# Reading the interface of a minibinder for an SMI1/KNR4 protein

The target, an SMI1/KNR4 family protein from Acinetobacter: MSKIQKLLLNLKMINESDVSNEQILHKVGNNTLKIKTLDGGLRNLSPMLVERFNFVGKWEDAFLLQTWLSLDEINNHQNIEHLVENINLRIENWDFVPPATVGFSKISIFGFDPFDTNETYLEWVAGYEEPRIWVFFDGNYHMFKNLERFLMYTVAELNKDDL

The starting binder, 86 residues long: PIILELTARVIDPESGDESRKRFRVTLSPDEPIDLDELERIANAYQRLLISRPFPEKQVDRILQSFARLLRLQFGKDLPIEIEQIN

The two are predicted to dock like this:
Amino acid sequence: MSKIQKLLLNLKMINESDVSNEQILHKVGNNTLKIKTLDGGLRNLSPMLVERFNFVGKWEDAFLLQTWLSLDEINNHQNIEHLVENINLRIENWDFVPPATVGFSKISIFGFDPFDTNETYLEWVAGYEEPRIWVFFDGNYHMFKNLERFLMYTVAELNKDDL
Amino acid sequence: PIILELTARVIDPESGDESRKRFRVTLSPDEPIDLDELERIANAYQRLLISRPFPEKQVDRILQSFARLLRLQFGKDLPIEIEQIN
Repeated sequence: MSKIQKLLLNLKMINESDVSNEQILHKVGNNTLKIKTLDGGLRNLSPMLVERFNFVGKWEDAFLLQTWLSLDEINNHQNIEHLVENINLRIENWDFVPPATVGFSKISIFGFDPFDTNETYLEWVAGYEEPRIWVFFDGNYHMFKNLERFLMYTVAELNKDDL
Repeated sequence: PIILELTARVIDPESGDESRKRFRVTLSPDEPIDLDELERIANAYQRLLISRPFPEKQVDRILQSFARLLRLQFGKDLPIEIEQIN
């Protein structure tokens, strides 16, 4: 089992230990190796993202009330009205960080909160195979250099000061 | 210890009756924590909890998410107690 899949399993178990958590892990679909960016373009999945999408499809209530989207949903995100609204509000109100500060060909959506305006984005950076992760939650945001670091944070193997 | 209060709008899905529930949150950090960051997080969760009426189970999920975030930001072993006070 890869490091990424061990971290994902740990997160699943943490969520299971909380009787209030209502996570739903949907089956892995027919995954392409491509992921859509906000401008409608396509990029290759990174090795860590391949592991994420091979572990589970859509993951409801995965982390901080967010749903982590299936690859199919990401590749059709323009059809999810609430998500498009959240992205537009993020760009309008947070003009000093991604997604607003970079080209939309360099951003993919990863997850969003169905109850509030909170999202998780992937930022594709030239020269790096793994995208950065930008998590927006409740008036704050954090950037993680890749999916592994983000997952380590979600399972309390990193704290804010170690990022 | 640090004590704060959150109020939630709650709806009974069978009757449609709406009520307000008050929760006392007690944090017992071993070292000083960033109180401005705590206030920002607490205010965001307070705004969510009153933005619309939620079923009691959803309020519990939101409160768990709040406690989870506080431990991620201020220490995984931070003692947090949440108690309904009405």

The site combines the target's hydrophobic Phe63, Leu64, Leu65, Phe115, Phe137 and Tyr153 with polar residues such as Asn15 and the acidic Glu22, Asp61, Asp116 and Asp138. The binder meets it mainly through two helices.

Every structure and outcome here is computed, not measured. Each step makes one substitution in the template, meaning the best design so far.

## Step 1: proline 55 to threonine

With proline 55 changed to threonine, would the binder hold the target more firmly?

Prediction: Yes, more firmly, and this variant becomes the template.

Neither side chain at this binder loop position makes steady contact with the target. Elsewhere, the binder's Arg61 gains contact with the target's Phe115, and its Arg68 with Leu64, while its Tyr45 loses its hydrogen bond and packing with Asp138. Removing the rigid proline may let the helices settle differently, but the contacts give no direct explanation.

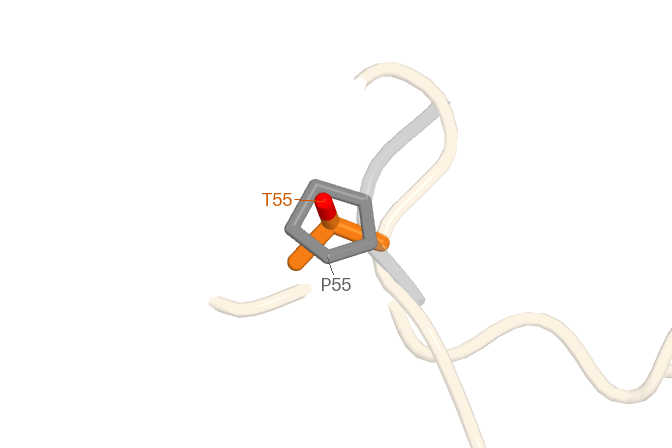
Proline 55 to threonine, with the old side chain gray and the new one orange; target residues, blue in the close-ups, are too distant to appear here. Only one of the repeated predictions is pictured each time, with dashes for its possible hydrogen bonds; the text goes by what most predictions agree on, which may be fewer bonds.

## Step 2: arginine 40 to valine

True or false: the arginine 40 to valine variant and the template bind about equally.

Prediction: False; the variant binds far worse.

From the binder's first helix, Arg40 forms a salt bridge with the target's Asp138, hydrogen-bonds to that residue's backbone and rests against Asn140. The variant has no reliable modelled pose, probably because short, uncharged valine cannot supply those polar links.

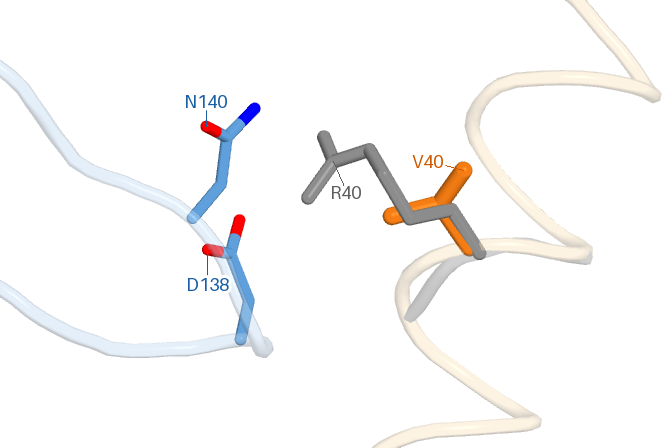
Arginine 40 to valine, overlaid on the template's pose, with the target's Asp138 and Asn140.

## Step 3: leucine 69 to glutamate

Does changing leucine 69 to glutamate make this a better binder?

Prediction: No, a far worse one.

Leu69, in the binder's second helix, lies against the target's Leu64, Phe137 and Asp138. The variant cannot be placed with confidence. Glutamate would bury a charge among hydrophobic groups and beside another acid, both likely costs.

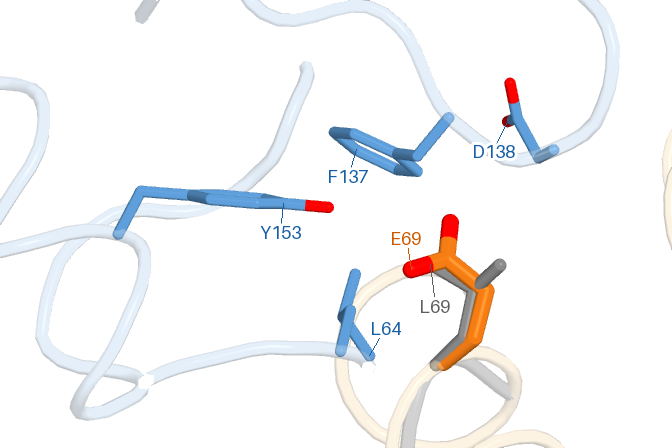
Leucine 69 to glutamate, overlaid on the template's pose, with the target's Leu64, Phe137, Asp138 and Tyr153.

## Step 4: isoleucine 62 to lysine

If isoleucine 62 becomes lysine, which way does binding move?

Prediction: Sharply downward, most likely.

Ile62, in the second helix, only grazes the target's Leu65. Lysine packs against it and forms salt bridges with the target's Asp113, Asp116 and Asp138. The binder's Tyr45 also regains its links to Asp138, and its Arg61 reaches Leu65. However, the binder's Ala44 loses contact with Asp138, and its Leu48 with Phe115 and Asp116. The new salt bridges may not repay the disturbed packing and the cost of stripping water from charged groups.

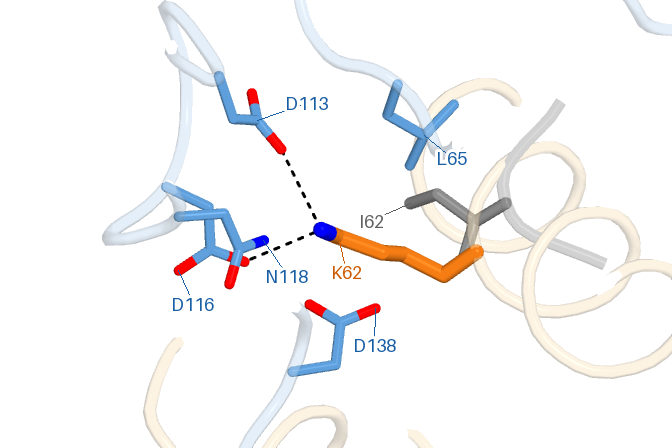
Isoleucine 62 to lysine, with the target's Leu65, Asp113, Asp116 and Asp138.

## Step 5: glutamine 64 to aspartate

Before glutamine 64 to aspartate goes on an order sheet, does it hurt binding?

Prediction: Yes, binding suffers badly.

The binder's Gln64, in the second helix, sits against the target's Asp18 and Ser20. No dependable pose emerges for the variant. Aspartate is shorter, and its negative charge would plausibly repel Asp18, a problem neutral glutamine avoids.

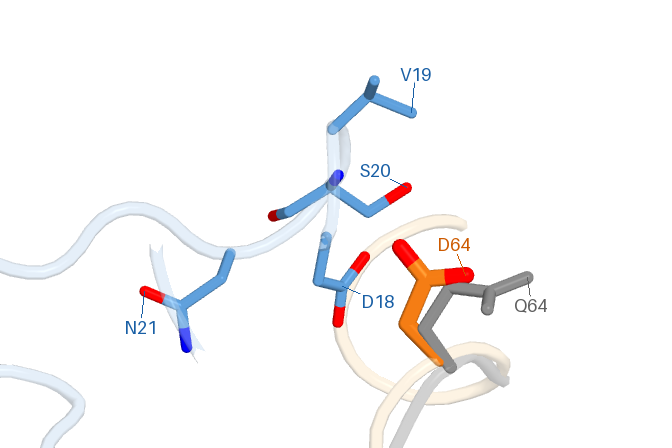
Glutamine 64 to aspartate, overlaid on the template's pose, with the target's Asp18, Val19, Ser20 and Asn21.

## Step 6: arginine 40 to lysine

With arginine 40 changed to lysine, would the binder hold on more firmly?

Prediction: No, much less firmly.

Lysine keeps the positive charge but only brushes the target's Asp138, Gly139 and Asn140. Arginine's salt bridge and backbone hydrogen bond disappear, and the binder's Arg68 loses contact with the target's Leu64. Charge alone seems insufficient: arginine's longer reach and broad guanidinium group probably let it engage the side chain and backbone of Asp138 together.

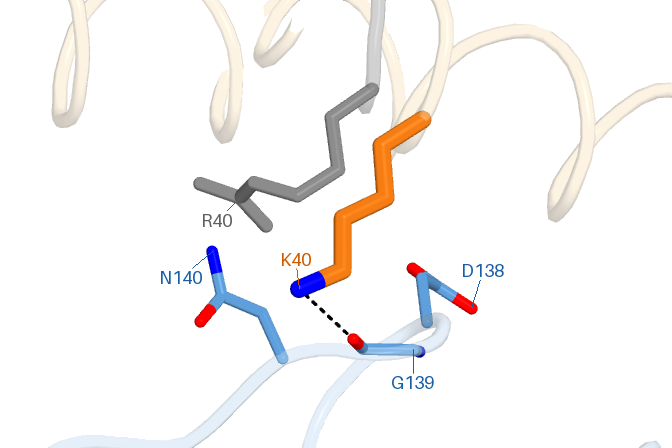
Arginine 40 to lysine, with the target's Asp138, Gly139 and Asn140.

## Step 7: leucine 72 to arginine

True or false: the leucine 72 to arginine variant and the template bind about equally.

Prediction: False; the variant binds much worse.

Leu72, in the second helix, nestles against the target's Phe63, Tyr153 and Ala156. With arginine, the binder's placement becomes uncertain. A long, charged side chain probably fits poorly in this largely nonpolar patch.

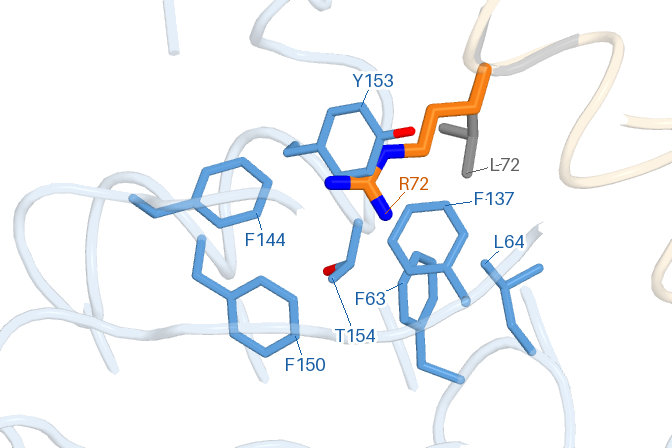
Leucine 72 to arginine, overlaid on the template's pose, with target residues including Phe63, Leu64, Phe137 and Tyr153.

## Step 8: alanine 44 to leucine

Does changing alanine 44 to leucine improve the binder?

Prediction: No, it makes it far worse.

The small methyl group of Ala44, in the binder's first helix, touches the target's Asp138. The leucine variant finds no convincing pose. The helix may pass too close to the target here to accommodate a larger side chain.

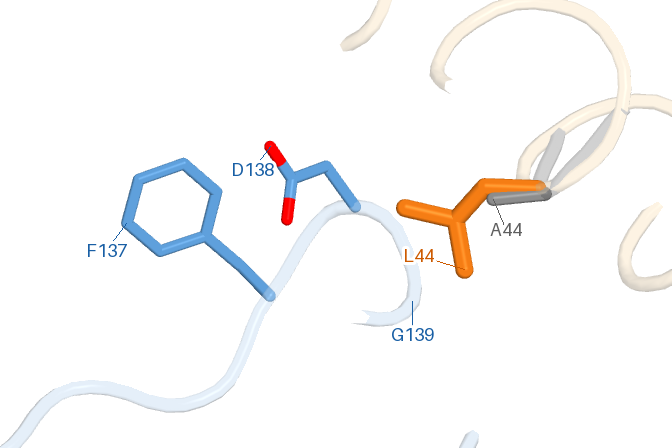
Alanine 44 to leucine, overlaid on the template's pose, with the target's Phe137, Asp138 and Gly139.

## Step 9: arginine 68 to leucine

Suppose arginine 68 becomes leucine: where does binding go?

Prediction: A long way down, most likely.

Arg68, in the second helix, packs against the target's Phe63 and Leu64 while hydrogen-bonding to Asn15 and the backbone of Thr154. The variant yields no trustworthy pose. Leucine could offer nonpolar surface but cannot make those hydrogen bonds, which may be what anchors this position.

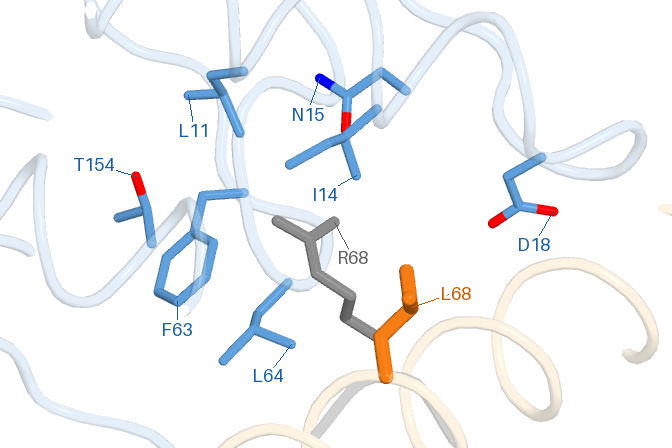
Arginine 68 to leucine, overlaid on the template's pose, with target residues including Asn15, Phe63, Leu64 and Thr154.

## Step 10: leucine 72 to tyrosine

Before anyone orders leucine 72 to tyrosine, does it harm binding?

Prediction: Yes, severely.

An aromatic ring might seem a good partner for the target's Phe63 and Tyr153, which leucine contacts along with Ala156. Yet the variant has no reliable placement. Tyrosine is uncharged, so its bulk, flat shape or polar hydroxyl is the likelier problem.

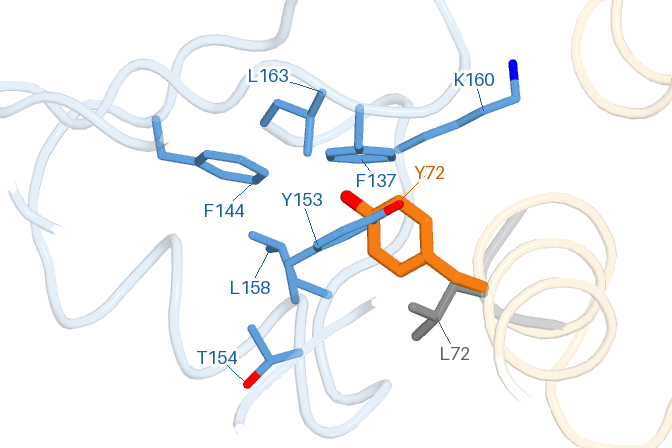
Leucine 72 to tyrosine, overlaid on the template's pose, with target residues including Phe137, Phe144, Tyr153 and Thr154.

## Step 11: glutamine 73 to valine

With glutamine 73 changed to valine, would the binder grip more firmly?

Prediction: No, far less firmly.

Gln73, in the binder's second helix, hydrogen-bonds to the target's Tyr153, whereas valine makes no lasting contact with the target. Losing that bond is the simplest explanation, though valine's poor suitability for helices may contribute.

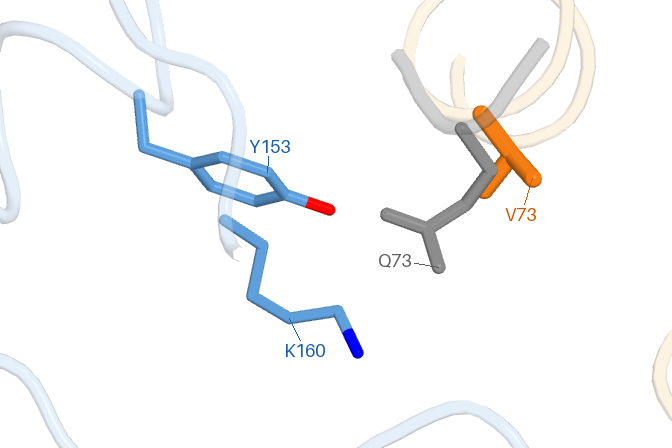
Glutamine 73 to valine, with the target's Tyr153 and Lys160.

## Step 12: arginine 40 to phenylalanine

True or false: the arginine 40 to phenylalanine variant and the template bind about equally.

Prediction: False; the variant binds far worse.

Phenylalanine is large and flat but cannot reproduce arginine's salt bridge and hydrogen bond to the target's Asp138, and its pose is uncertain. Taken with valine and lysine, this suggests that the position needs arginine's combination of charge, reach and hydrogen bonding.

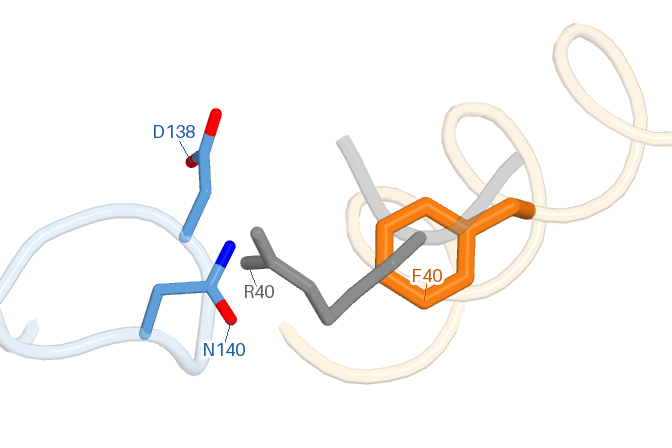
Arginine 40 to phenylalanine, with the target's Asp138 and Asn140.

## Step 13: glutamine 84 to arginine

Does changing glutamine 84 to arginine make a better binder?

Prediction: No, it is about the same, and the template keeps glutamine.

Position 84 lies in the binder's third strand, where neither residue has steady contact with the target. The added charge apparently has little influence from there.

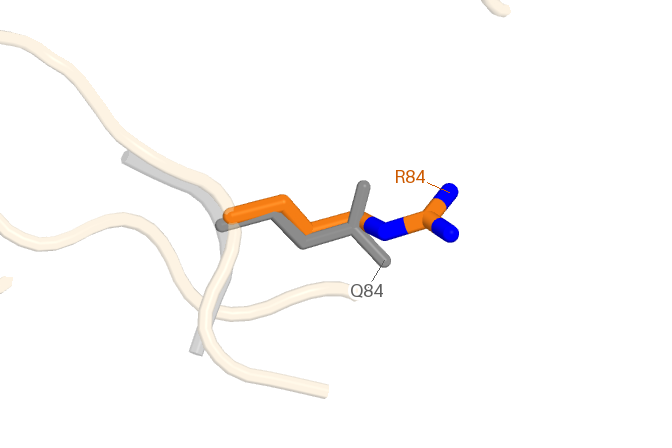
Glutamine 84 to arginine, with no target residue near enough to be drawn.

## Step 14: arginine 68 to tyrosine

If the template takes on arginine 68 to tyrosine, which way does binding move?

Prediction: Steeply downward, most likely.

Tyrosine can both pack and hydrogen-bond, yet like leucine it leaves the binder without a dependable pose. Its rigid ring and lone hydroxyl probably cannot reach the target's Asn15 and Thr154 while lying against Phe63 and Leu64, as flexible arginine does.

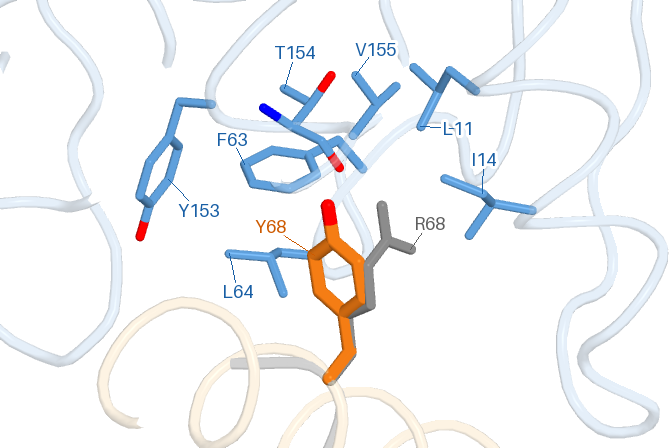
Arginine 68 to tyrosine, overlaid on the template's pose, with target residues including Phe63, Leu64, Tyr153 and Thr154.

## Step 15: leucine 72 to glutamate

Before leucine 72 to glutamate is ordered, does it hurt binding?

Prediction: Yes, binding suffers greatly.

Glutamate puts an acid where leucine meets the target's Phe63, Tyr153 and Ala156, and no convincing pose results. With either charge and an aromatic ring all faring poorly, the patch appears to prefer a medium-sized, nonpolar side chain.

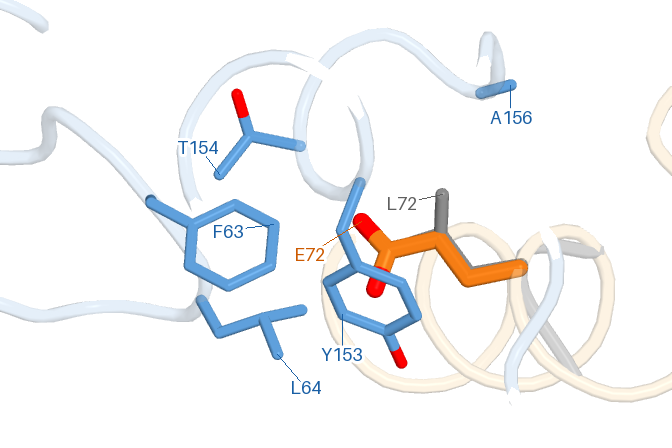
Leucine 72 to glutamate, overlaid on the template's pose, with the target's Phe63, Leu64, Tyr153, Thr154 and Ala156.

## Step 16: leucine 69 to isoleucine

With leucine 69 changed to isoleucine, would the binder hold on more firmly?

Prediction: No, much less firmly.

Isoleucine matches leucine in size and hydrophobicity, but the variant cannot be positioned confidently. Branching nearer the backbone may spoil the fit against the target's Leu64, Phe137 and Asp138, or strain the helix. Shape therefore seems to matter here, beyond the charge problem suggested by glutamate.

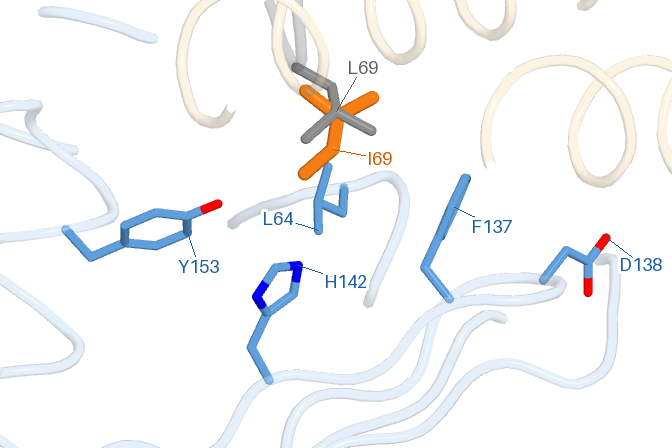
Leucine 69 to isoleucine, with the target's Leu64, Phe137, Asp138, His142 and Tyr153.

## Step 17: glutamine 58 to glutamate

True or false: the glutamine 58 to glutamate variant and the template bind about equally.

Prediction: False; the variant binds better and becomes the template.

At this position in the second helix, both side chains rest against the target's Phe115. The binder's Ile62 now reaches Phe115 too, while its Glu37 comes near the like-charged Asp138, normally a drawback. Fuller packing around Phe115 may account for the gain, though the contacts do not show how the new charge brings it about.

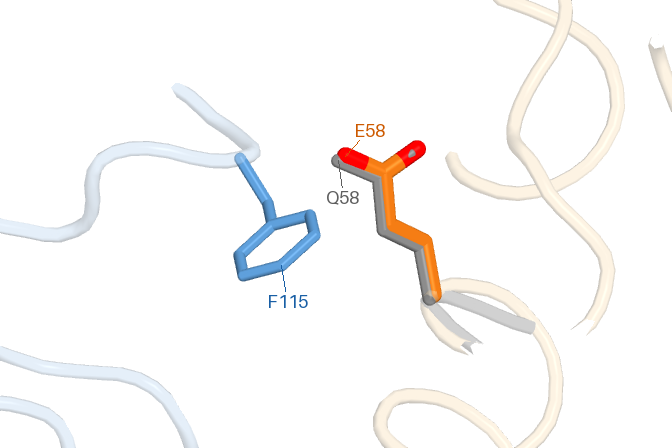
Glutamine 58 to glutamate, with the target's Phe115.

## What this target wants from a binder

The best design carries proline 55 to threonine and glutamine 58 to glutamate, and is predicted to bind far better than the starting design, with a confidently modelled interface.

Its sequence: PIILELTARVIDPESGDESRKRFRVTLSPDEPIDLDELERIANAYQRLLISRPFTEKEVDRILQSFARLLRLQFGKDLPIEIEQIN

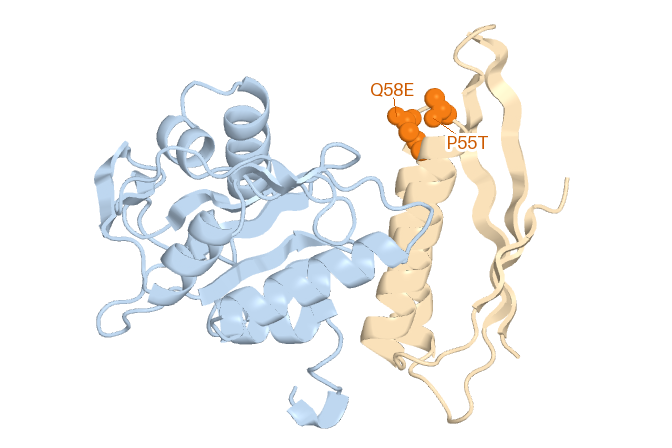
The final complex, with the target pale blue, the binder pale orange and the side chains that differ from the start as orange spheres.

On the binder's first helix, the predictions favor Arg40 to engage the target's Asp138, with a small residue, Ala44, close by. On the second, they favor Leu69 against the target's Leu64 and Phe137, and Leu72 against Phe63, Tyr153 and Ala156. Polar support comes from the binder's Arg68, bonding to Asn15 and Thr154, its Gln73, bonding to Tyr153, and its neutral Gln64 beside Asp18.

Both predicted gains come from Thr55 and Glu58, near the start of the second helix, and both accompany added packing on the target's Phe115. In the final model, the binder's Leu48, Phe54, Glu58, Arg61 and Ile62 surround that ring.

The predictions argue against charge at binder positions 69 and 72, extra bulk at 44 and 72, an acid at 64, and nonpolar replacements at 40, 68 and 73. They also disfavor lysine at 62 despite its salt bridges, and even the conservative swaps of lysine for Arg40 and isoleucine for Leu69.